# Substitutions in a minibinder against a viral NADAR domain

A tyrosine projecting from a helix marked the binding site, amid a largely nonpolar surface bordered by lysines and a short strand. The target was a NADAR domain-containing protein from a viral metagenome, and the binder was a 73-residue minibinder. All structures and effects described here came from computation rather than experiment.

Target sequence: MTSIASIVSENTDEKFYENENGVYFKSSYPSQWYLTDFIIDGKTYNCCEKYMMAEKARFFKDFETESLIMACDEPKQQKIYGRSVKNFDEDAWNTVADYIVYCANLAKFSQNEDLKRKLLSTGDKIFVECSPYDKIWGNGLNITDTLHTHQENWEGTNRLGKAIMKVRDTLRAM

Starting binder: MDIEEIFKKHKKDYKKAIKELKKNGFYLQQIIKLKSGDNDYRVKFFTNDDGDFFLVVVFDGDDFGIVVSLNDF

Folding the sequences together gives this model.
Amino acid sequence: MTSIASIVSENTDEKFYENENGVYFKSSYPSQWYLTDFIIDGKTYNCCEKYMMAEKARFFKDFETESLIMACDEPKQQKIYGRSVKNFDEDAWNTVADYIVYCANLAKFSQNEDLKRKLLSTGDKIFVECSPYDKIWGNGLNITDTLHTHQENWEGTNRLGKAIMKVRDTLRAM
Amino acid sequence: MDIEEIFKKHKKDYKKAIKELKKNGFYLQQIIKLKSGDNDYRVKFFTNDDGDFFLVVVFDGDDFGIVVSLNDF
Repeated sequence: MTSIASIVSENTDEKFYENENGVYFKSSYPSQWYLTDFIIDGKTYNCCEKYMMAEKARFFKDFETESLIMACDEPKQQKIYGRSVKNFDEDAWNTVADYIVYCANLAKFSQNEDLKRKLLSTGDKIFVECSPYDKIWGNGLNITDTLHTHQENWEGTNRLGKAIMKVRDTLRAM
Repeated sequence: MDIEEIFKKHKKDYKKAIKELKKNGFYLQQIIKLKSGDNDYRVKFFTNDDGDFFLVVVFDGDDFGIVVSLNDF
């Protein structure tokens, strides 16, 4: 006897999935690692990770590490440089990190018209970064588990998704 | 202090809201400049010594801004 469940299954991309309720992502256009150019204070960034890591270096006055980040276009290496920022203080960083991620995404989505239209077309859908290993910026789950778990039982705070939704709100009010 | 309630109290007069917040220890910490198609705008970061903060997004030449709070994160 063939199970009905084997016939009706959700087709989820483990990196991106959108339904009527939300945008669930590990990569693709909402990701901090998505390559797209934007300008902040006259400097060009090729992804949100670059801005975030450069600002981290600036915040702790590690200008040598800032220079390495600004010369690098590979998001993984930018993140690795960010881990080496001298005099890092997690509590101090947490007072500005949400602001920095918001600003990066505001620049990204306001300066790239195709991405702006895509973001605005999502209506009031929730944005969720689905990463089993990131409980701060993501929700601590992969996409499949996220879809089968009530939001109150997610394992991370989804600060990236919240920042993106605030950017969407800002762009609507502009 | 509830930053959003202060902005709601003053409605569109965000200068009065910011003035009240400054009397309660908020100060402008940073401005960044962004582009959006034909328009330049700024994000103003206001904070106090307790780590509370809010943002104002302002187009160049406008006295009017969009208030953004990230406190519901």

In the starting model, four binder strands lay against that tyrosine, Y99, and other target residues including Y102, C103 and L106. Binder K33 paired backbone to backbone with target D41, while the binder's tail reached target K166.

## Round 1: L34->I

Once the binder took on L34->I, its predicted engagement with the target was enhanced. In the binder's first strand, leucine had touched target I40 and L106, whereas isoleucine met A107. Branching closer to the backbone may have suited the space beside this small alanine. The variant became the best design so far.

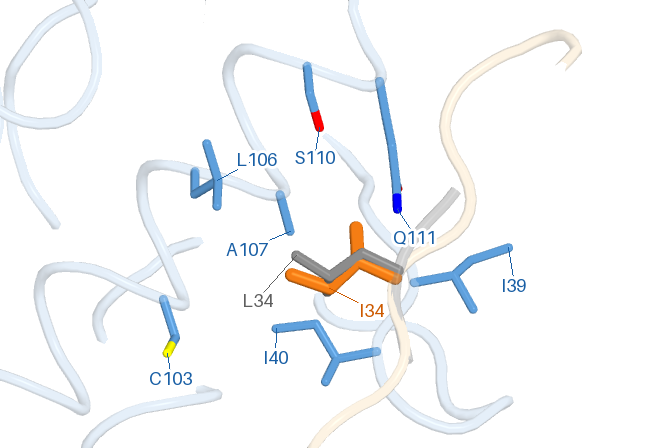
L34->I near target I40, L106 and A107, with the old side chain gray, the new one orange and target residues blue. The close-ups each come from a single predicted structure, whose polar contacts are dashed; the text counts only contacts that most of the models share.

## Round 2: F45->V and F73->W

F45->V with F73->W, set against the best design so far, was a tie in predicted binding. In the second strand, valine kept target Y99 but lost V96. In the tail, tryptophan retained target D98, K162, A163 and K166, giving up R159. New contacts from binder F53 and L70 to target Y99 may have offset the losses. Neither substitution was kept.

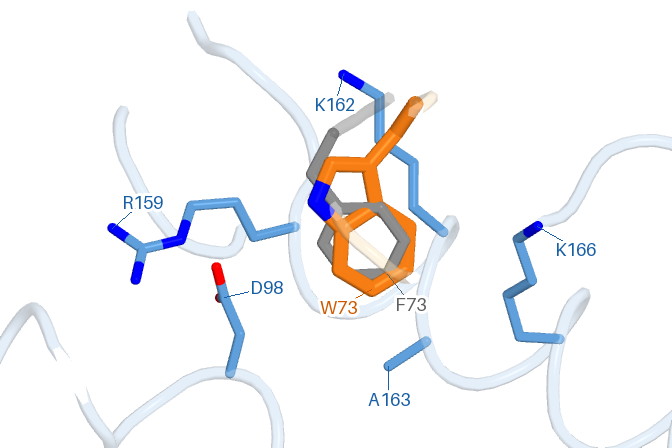
F73->W beside target D98, R159, K162, A163 and K166.

## Round 3: I34->L and S36->N

The effect of I34->L and S36->N on computed binding was a reduction. Leucine touched target L106 as well as A107, but reversed the favorable substitution of round 1. Farther along the first strand, serine's hydrogen bond to the target S110 backbone disappeared, with asparagine only grazing S110 and M174. Either change could have contributed, and both were dropped.

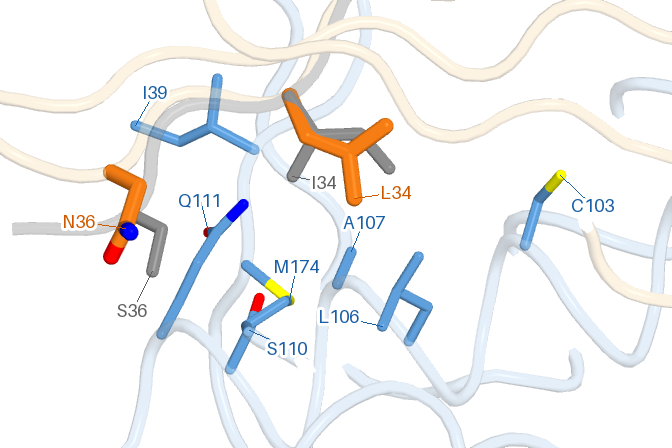
I34->L and S36->N beside target L106, A107, S110 and M174.

## Round 4: I32->F and S69->D

In this binder, I32->F with S69->D sharply reduced predicted binding. The first-strand phenylalanine kept target C103 but traded I40 for Y99, and binder Y41 and V43 lost packing nearby. The loop aspartate preserved serine's backbone hydrogen bond to target K166. Crowding by the ring was plausible, though inseparable from the added charge. The pair was discarded.

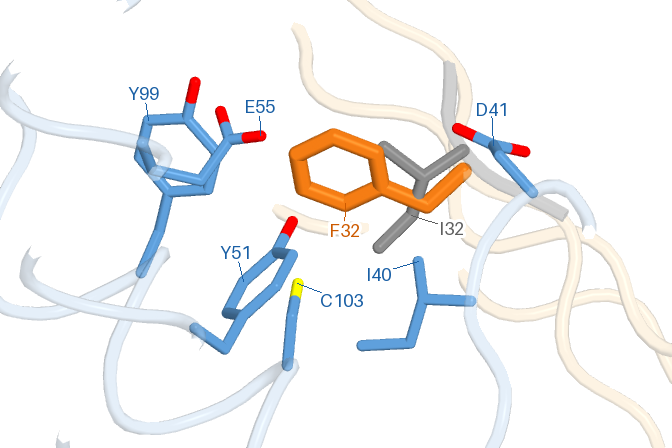
I32->F among target I40, Y99 and C103.

## Round 5: Q30->H and L70->P

With Q30->H and L70->P installed, the design was modelled as a far superior binder. First-strand glutamine had packed against and hydrogen-bonded to target Y99, whereas histidine made no lasting contact. The loop leucine had touched target D98, Y102 and K166, whereas proline merely brushed Y99.

These losses did not explain the gain. Proline may have restrained the tail and helped the sheet settle, since binder I34 now reached target I40 and L106, but neither substitution was tested alone. Both were carried forward.

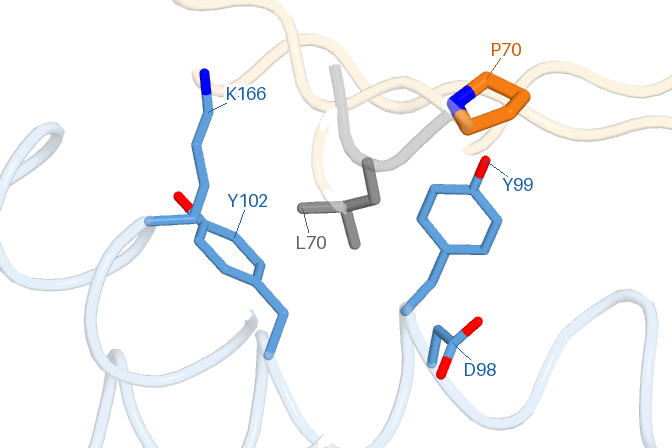
L70->P near target D98, Y99, Y102 and K166.

## Round 6: V56->I

When the binder took on V56->I, its expected engagement was essentially preserved. Neither side chain held a target contact from this third-strand position, which probably made the extra carbon unimportant. A backbone hydrogen bond appeared between binder G51 and target T95 without evident benefit. Valine stayed.

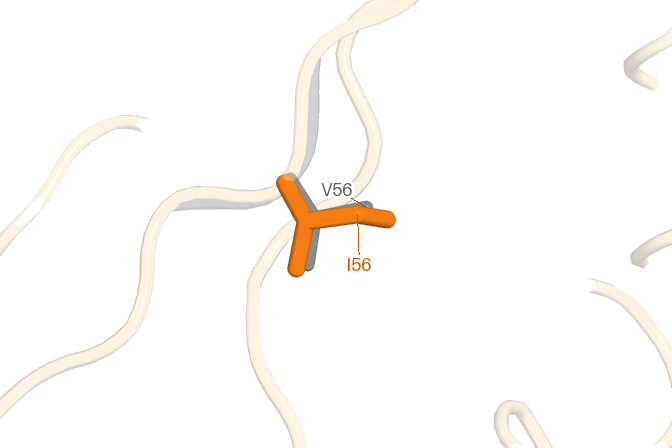
V56->I, with no target residue near enough to draw.

## Round 7: F53->P

Between F53->P and the best design so far, the predicted advantage went to the existing design. Third-strand phenylalanine had covered target T95, V96 and Y99 and made a backbone hydrogen bond to Y99. Proline kept none of this, probably because it lacks the ring's reach and fits poorly in strands. Phenylalanine was retained.

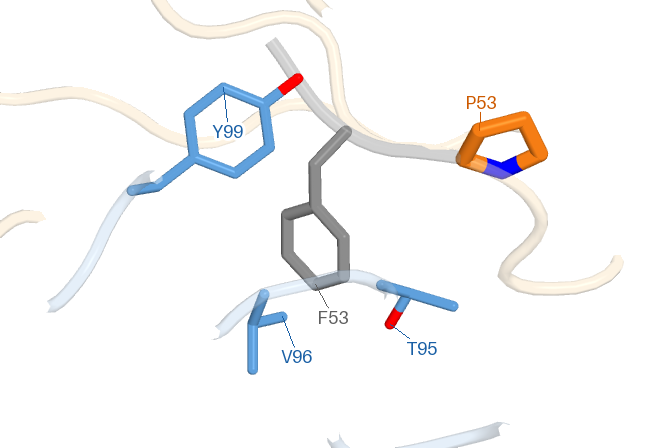
F53->P beside target T95, V96 and Y99.

## Round 8: G51->D

Judged against the best design so far, G51->D was about neutral for computed binding. In the third strand, aspartate rested against target T95, which glycine had only skimmed. This contact probably lay too near the rim to add much, and the substitution was not adopted.

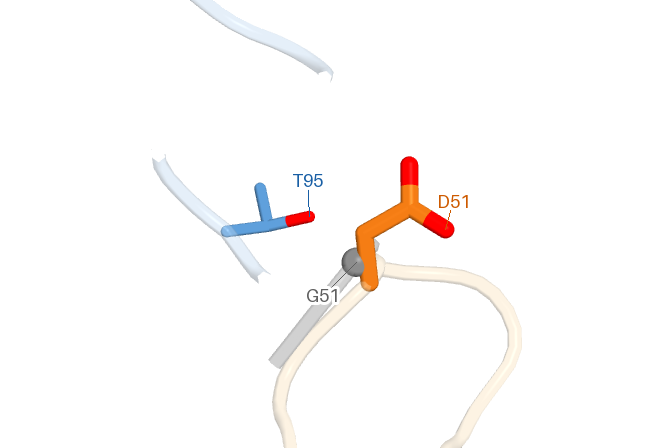
G51->D next to target T95.

## Round 9: Y41->L and F73->M

Here, Y41->L with F73->M greatly reduced predicted binding. Second-strand leucine kept target M174 but lost S110. Tail phenylalanine had touched target D98, Y99 and A163, with a backbone hydrogen bond to K162; methionine instead met D98, Y102 and K166. A flexible chain may have anchored the tail less well than a flat ring, although the pairing left the cause uncertain. The variant was set aside.

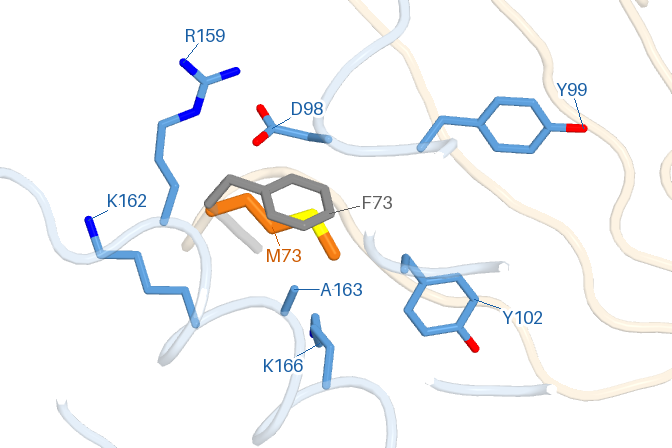
F73->M among target D98, Y99, Y102, K162, A163 and K166.

## Round 10: S36->L and F73->E

Carrying S36->L and F73->E, the design was predicted to be a far inferior binder. Leucine still touched target S110 but could not make serine's hydrogen bond. Glutamate gave up the ring's contacts and hardly reached target K162, M165 and K166, and the whole binder shifted. Nearby positive charges apparently did not compensate for lost packing. Neither substitution was kept.

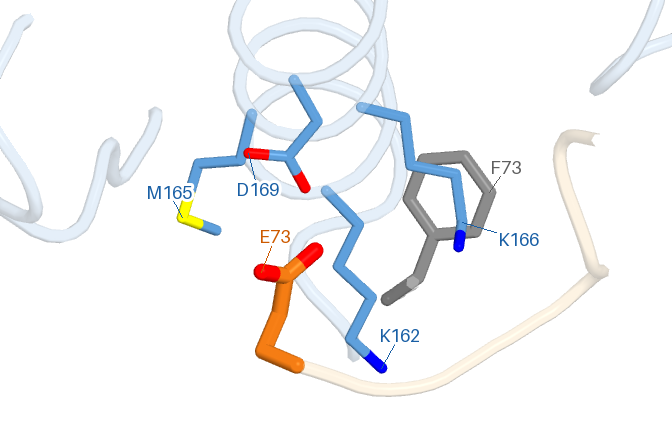
F73->E near target K162, M165, K166 and D169, with the old binder laid onto the new pose.

## Round 11: I34->F and Y41->L

When the binder took on I34->F and Y41->L, its modelled engagement was enhanced. Phenylalanine presented a larger surface to isoleucine's partners, target I40, L106 and A107. Leucine kept target M174 and exchanged S110 for L106, which binder V57 also gained. Fuller nonpolar packing there may have outweighed binder S36 losing its hold on target S110.

Y41->L had now appeared in both a losing and a winning pair, so its own contribution remained unknown. Both substitutions entered the best design so far.

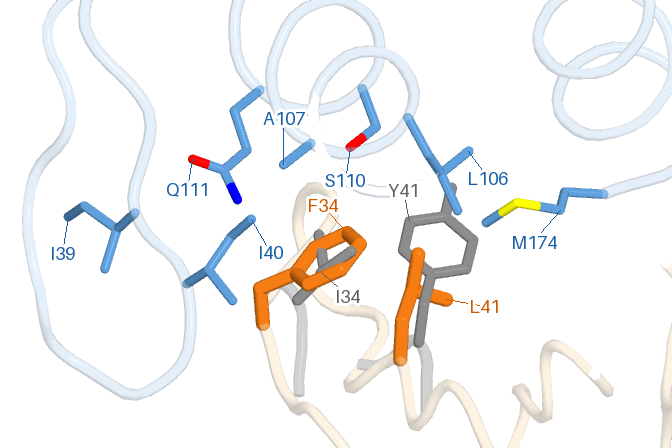
I34->F and Y41->L around target I40, L106, A107, S110 and M174.

## Round 12: K33->H and F73->Y

K33->H with F73->Y, compared with the best design so far, was at a large disadvantage in predicted binding. First-strand histidine preserved the backbone bonds to target D41. Tyrosine left phenylalanine's site on target D98, Y99, Y102 and A163 for K162, M165 and K166, and hydrogen-bonded to D169. Its hydroxyl may have drawn the tail away, though a cost from histidine could not be excluded. Both were dropped.

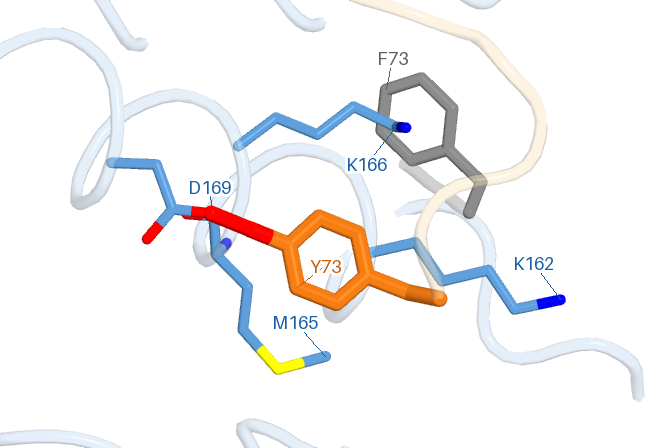
F73->Y near target K162, M165, K166 and D169, with the old binder superimposed on the new pose.

## Round 13: L55->A and V68->M

The computed effect of L55->A and V68->M on binding was a large reduction. Third-strand leucine had spanned target Y99 and Y102, but alanine reached only Y99. Fourth-strand methionine kept valine's partners, target Y99, Y102 and K166. The smaller alanine possibly left a gap that methionine could not fill. The pair was rejected.

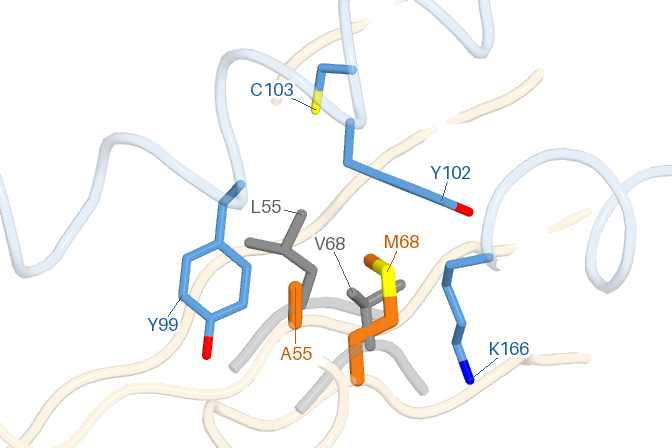
L55->A and V68->M against target Y99, Y102, C103 and K166.

## Round 14: F45->L

In this binder, F45->L strongly reduced predicted binding. Phenylalanine had reached target V96, I100 and C103, while leucine touched only Y99, and binder F53 lost target T95 and V96. The ring seemed to help seat this part of the sheet. Valine had been tolerated in round 2, but alongside F73->W and before the ring occupied this deeper site. Phenylalanine stayed.

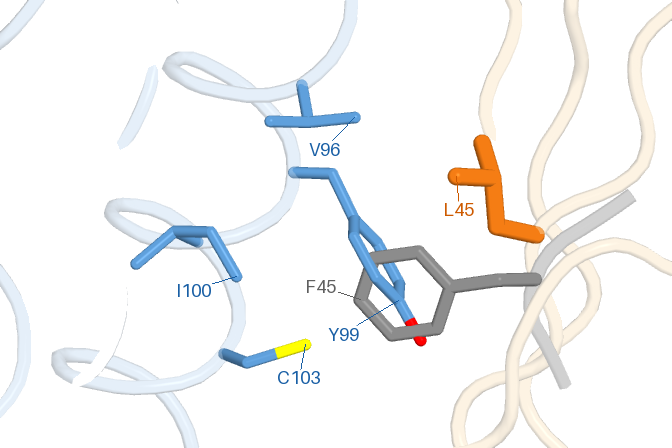
F45->L beside target V96, Y99, I100 and C103.

## Round 15: F53->N and V68->Q

With F53->N and V68->Q installed, the design was expected to be a much poorer binder. Asparagine kept target Y99 and hydrogen-bonded to the T95 backbone, but lost the ring's packing on T95 and V96. Glutamine retained target Y102 and K166 while losing Y99, and binder D72 lost its salt bridge to target K166. Polar amides probably suited this nonpolar surface badly, though their effects were not separated. Neither was kept.

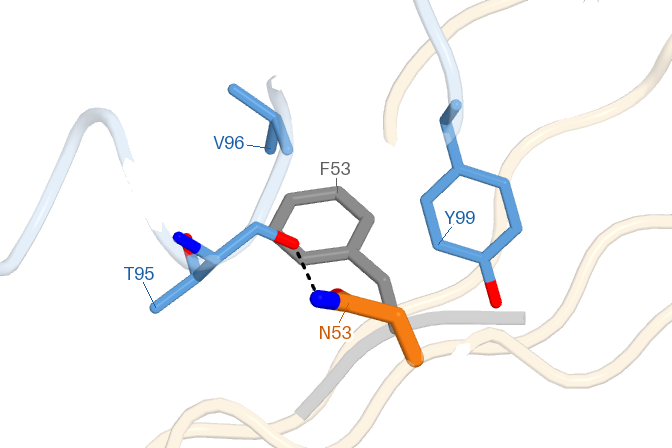
F53->N beside target T95, V96 and Y99.

## The final design

The best design overall came from round 11 and differed from the start by Q30->H, L34->F, Y41->L and L70->P. Its predicted binding was far better than the starting design's, and its interface was modelled with confidence.

Final binder: MDIEEIFKKHKKDYKKAIKELKKNGFYLQHIIKFKSGDNDLRVKFFTNDDGDFFLVVVFDGDDFGIVVSPNDF

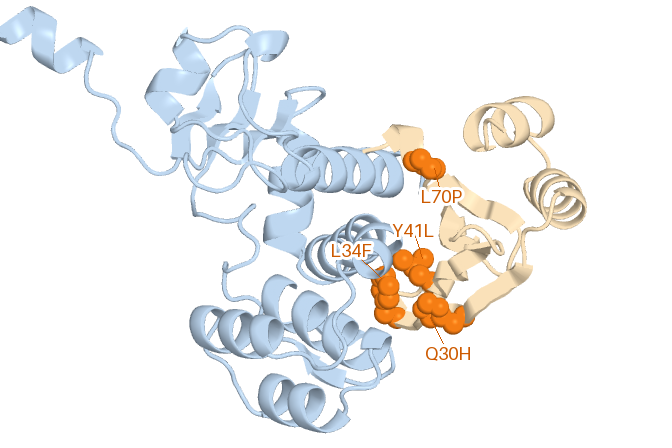
The final complex, with the target pale blue, the binder pale orange and side chains that differ from the start as orange spheres.

## What this target wants from a binder

The predictions favored a nonpolar sheet face laid across the target's helices. Single substitutions gave the clearest support to binder F45, against target V96, I100 and C103, and binder F53, against target T95, V96 and Y99.

Paired substitutions suggested keeping aliphatic side chains at binder I32, L55 and V68, and combining binder F34 and L41 around target L106. They also favored histidine 30 together with proline 70, though neither held a steady contact in the final model. Binder position 73 appeared to need a nonpolar aromatic, with phenylalanine retained and tryptophan tolerated. Backbone bonds from binder K33, K35 and V67, plus the D72 salt bridge, lined the edges.

The predictions argued against leucine at binder position 45 and proline at 53. Less certainly, they disfavored extra bulk at 32, truncation at 55, amides at 53 and 68, and methionine, glutamate or tyrosine at 73. Designs that traded a ring's packing for a new hydrogen bond fared much worse.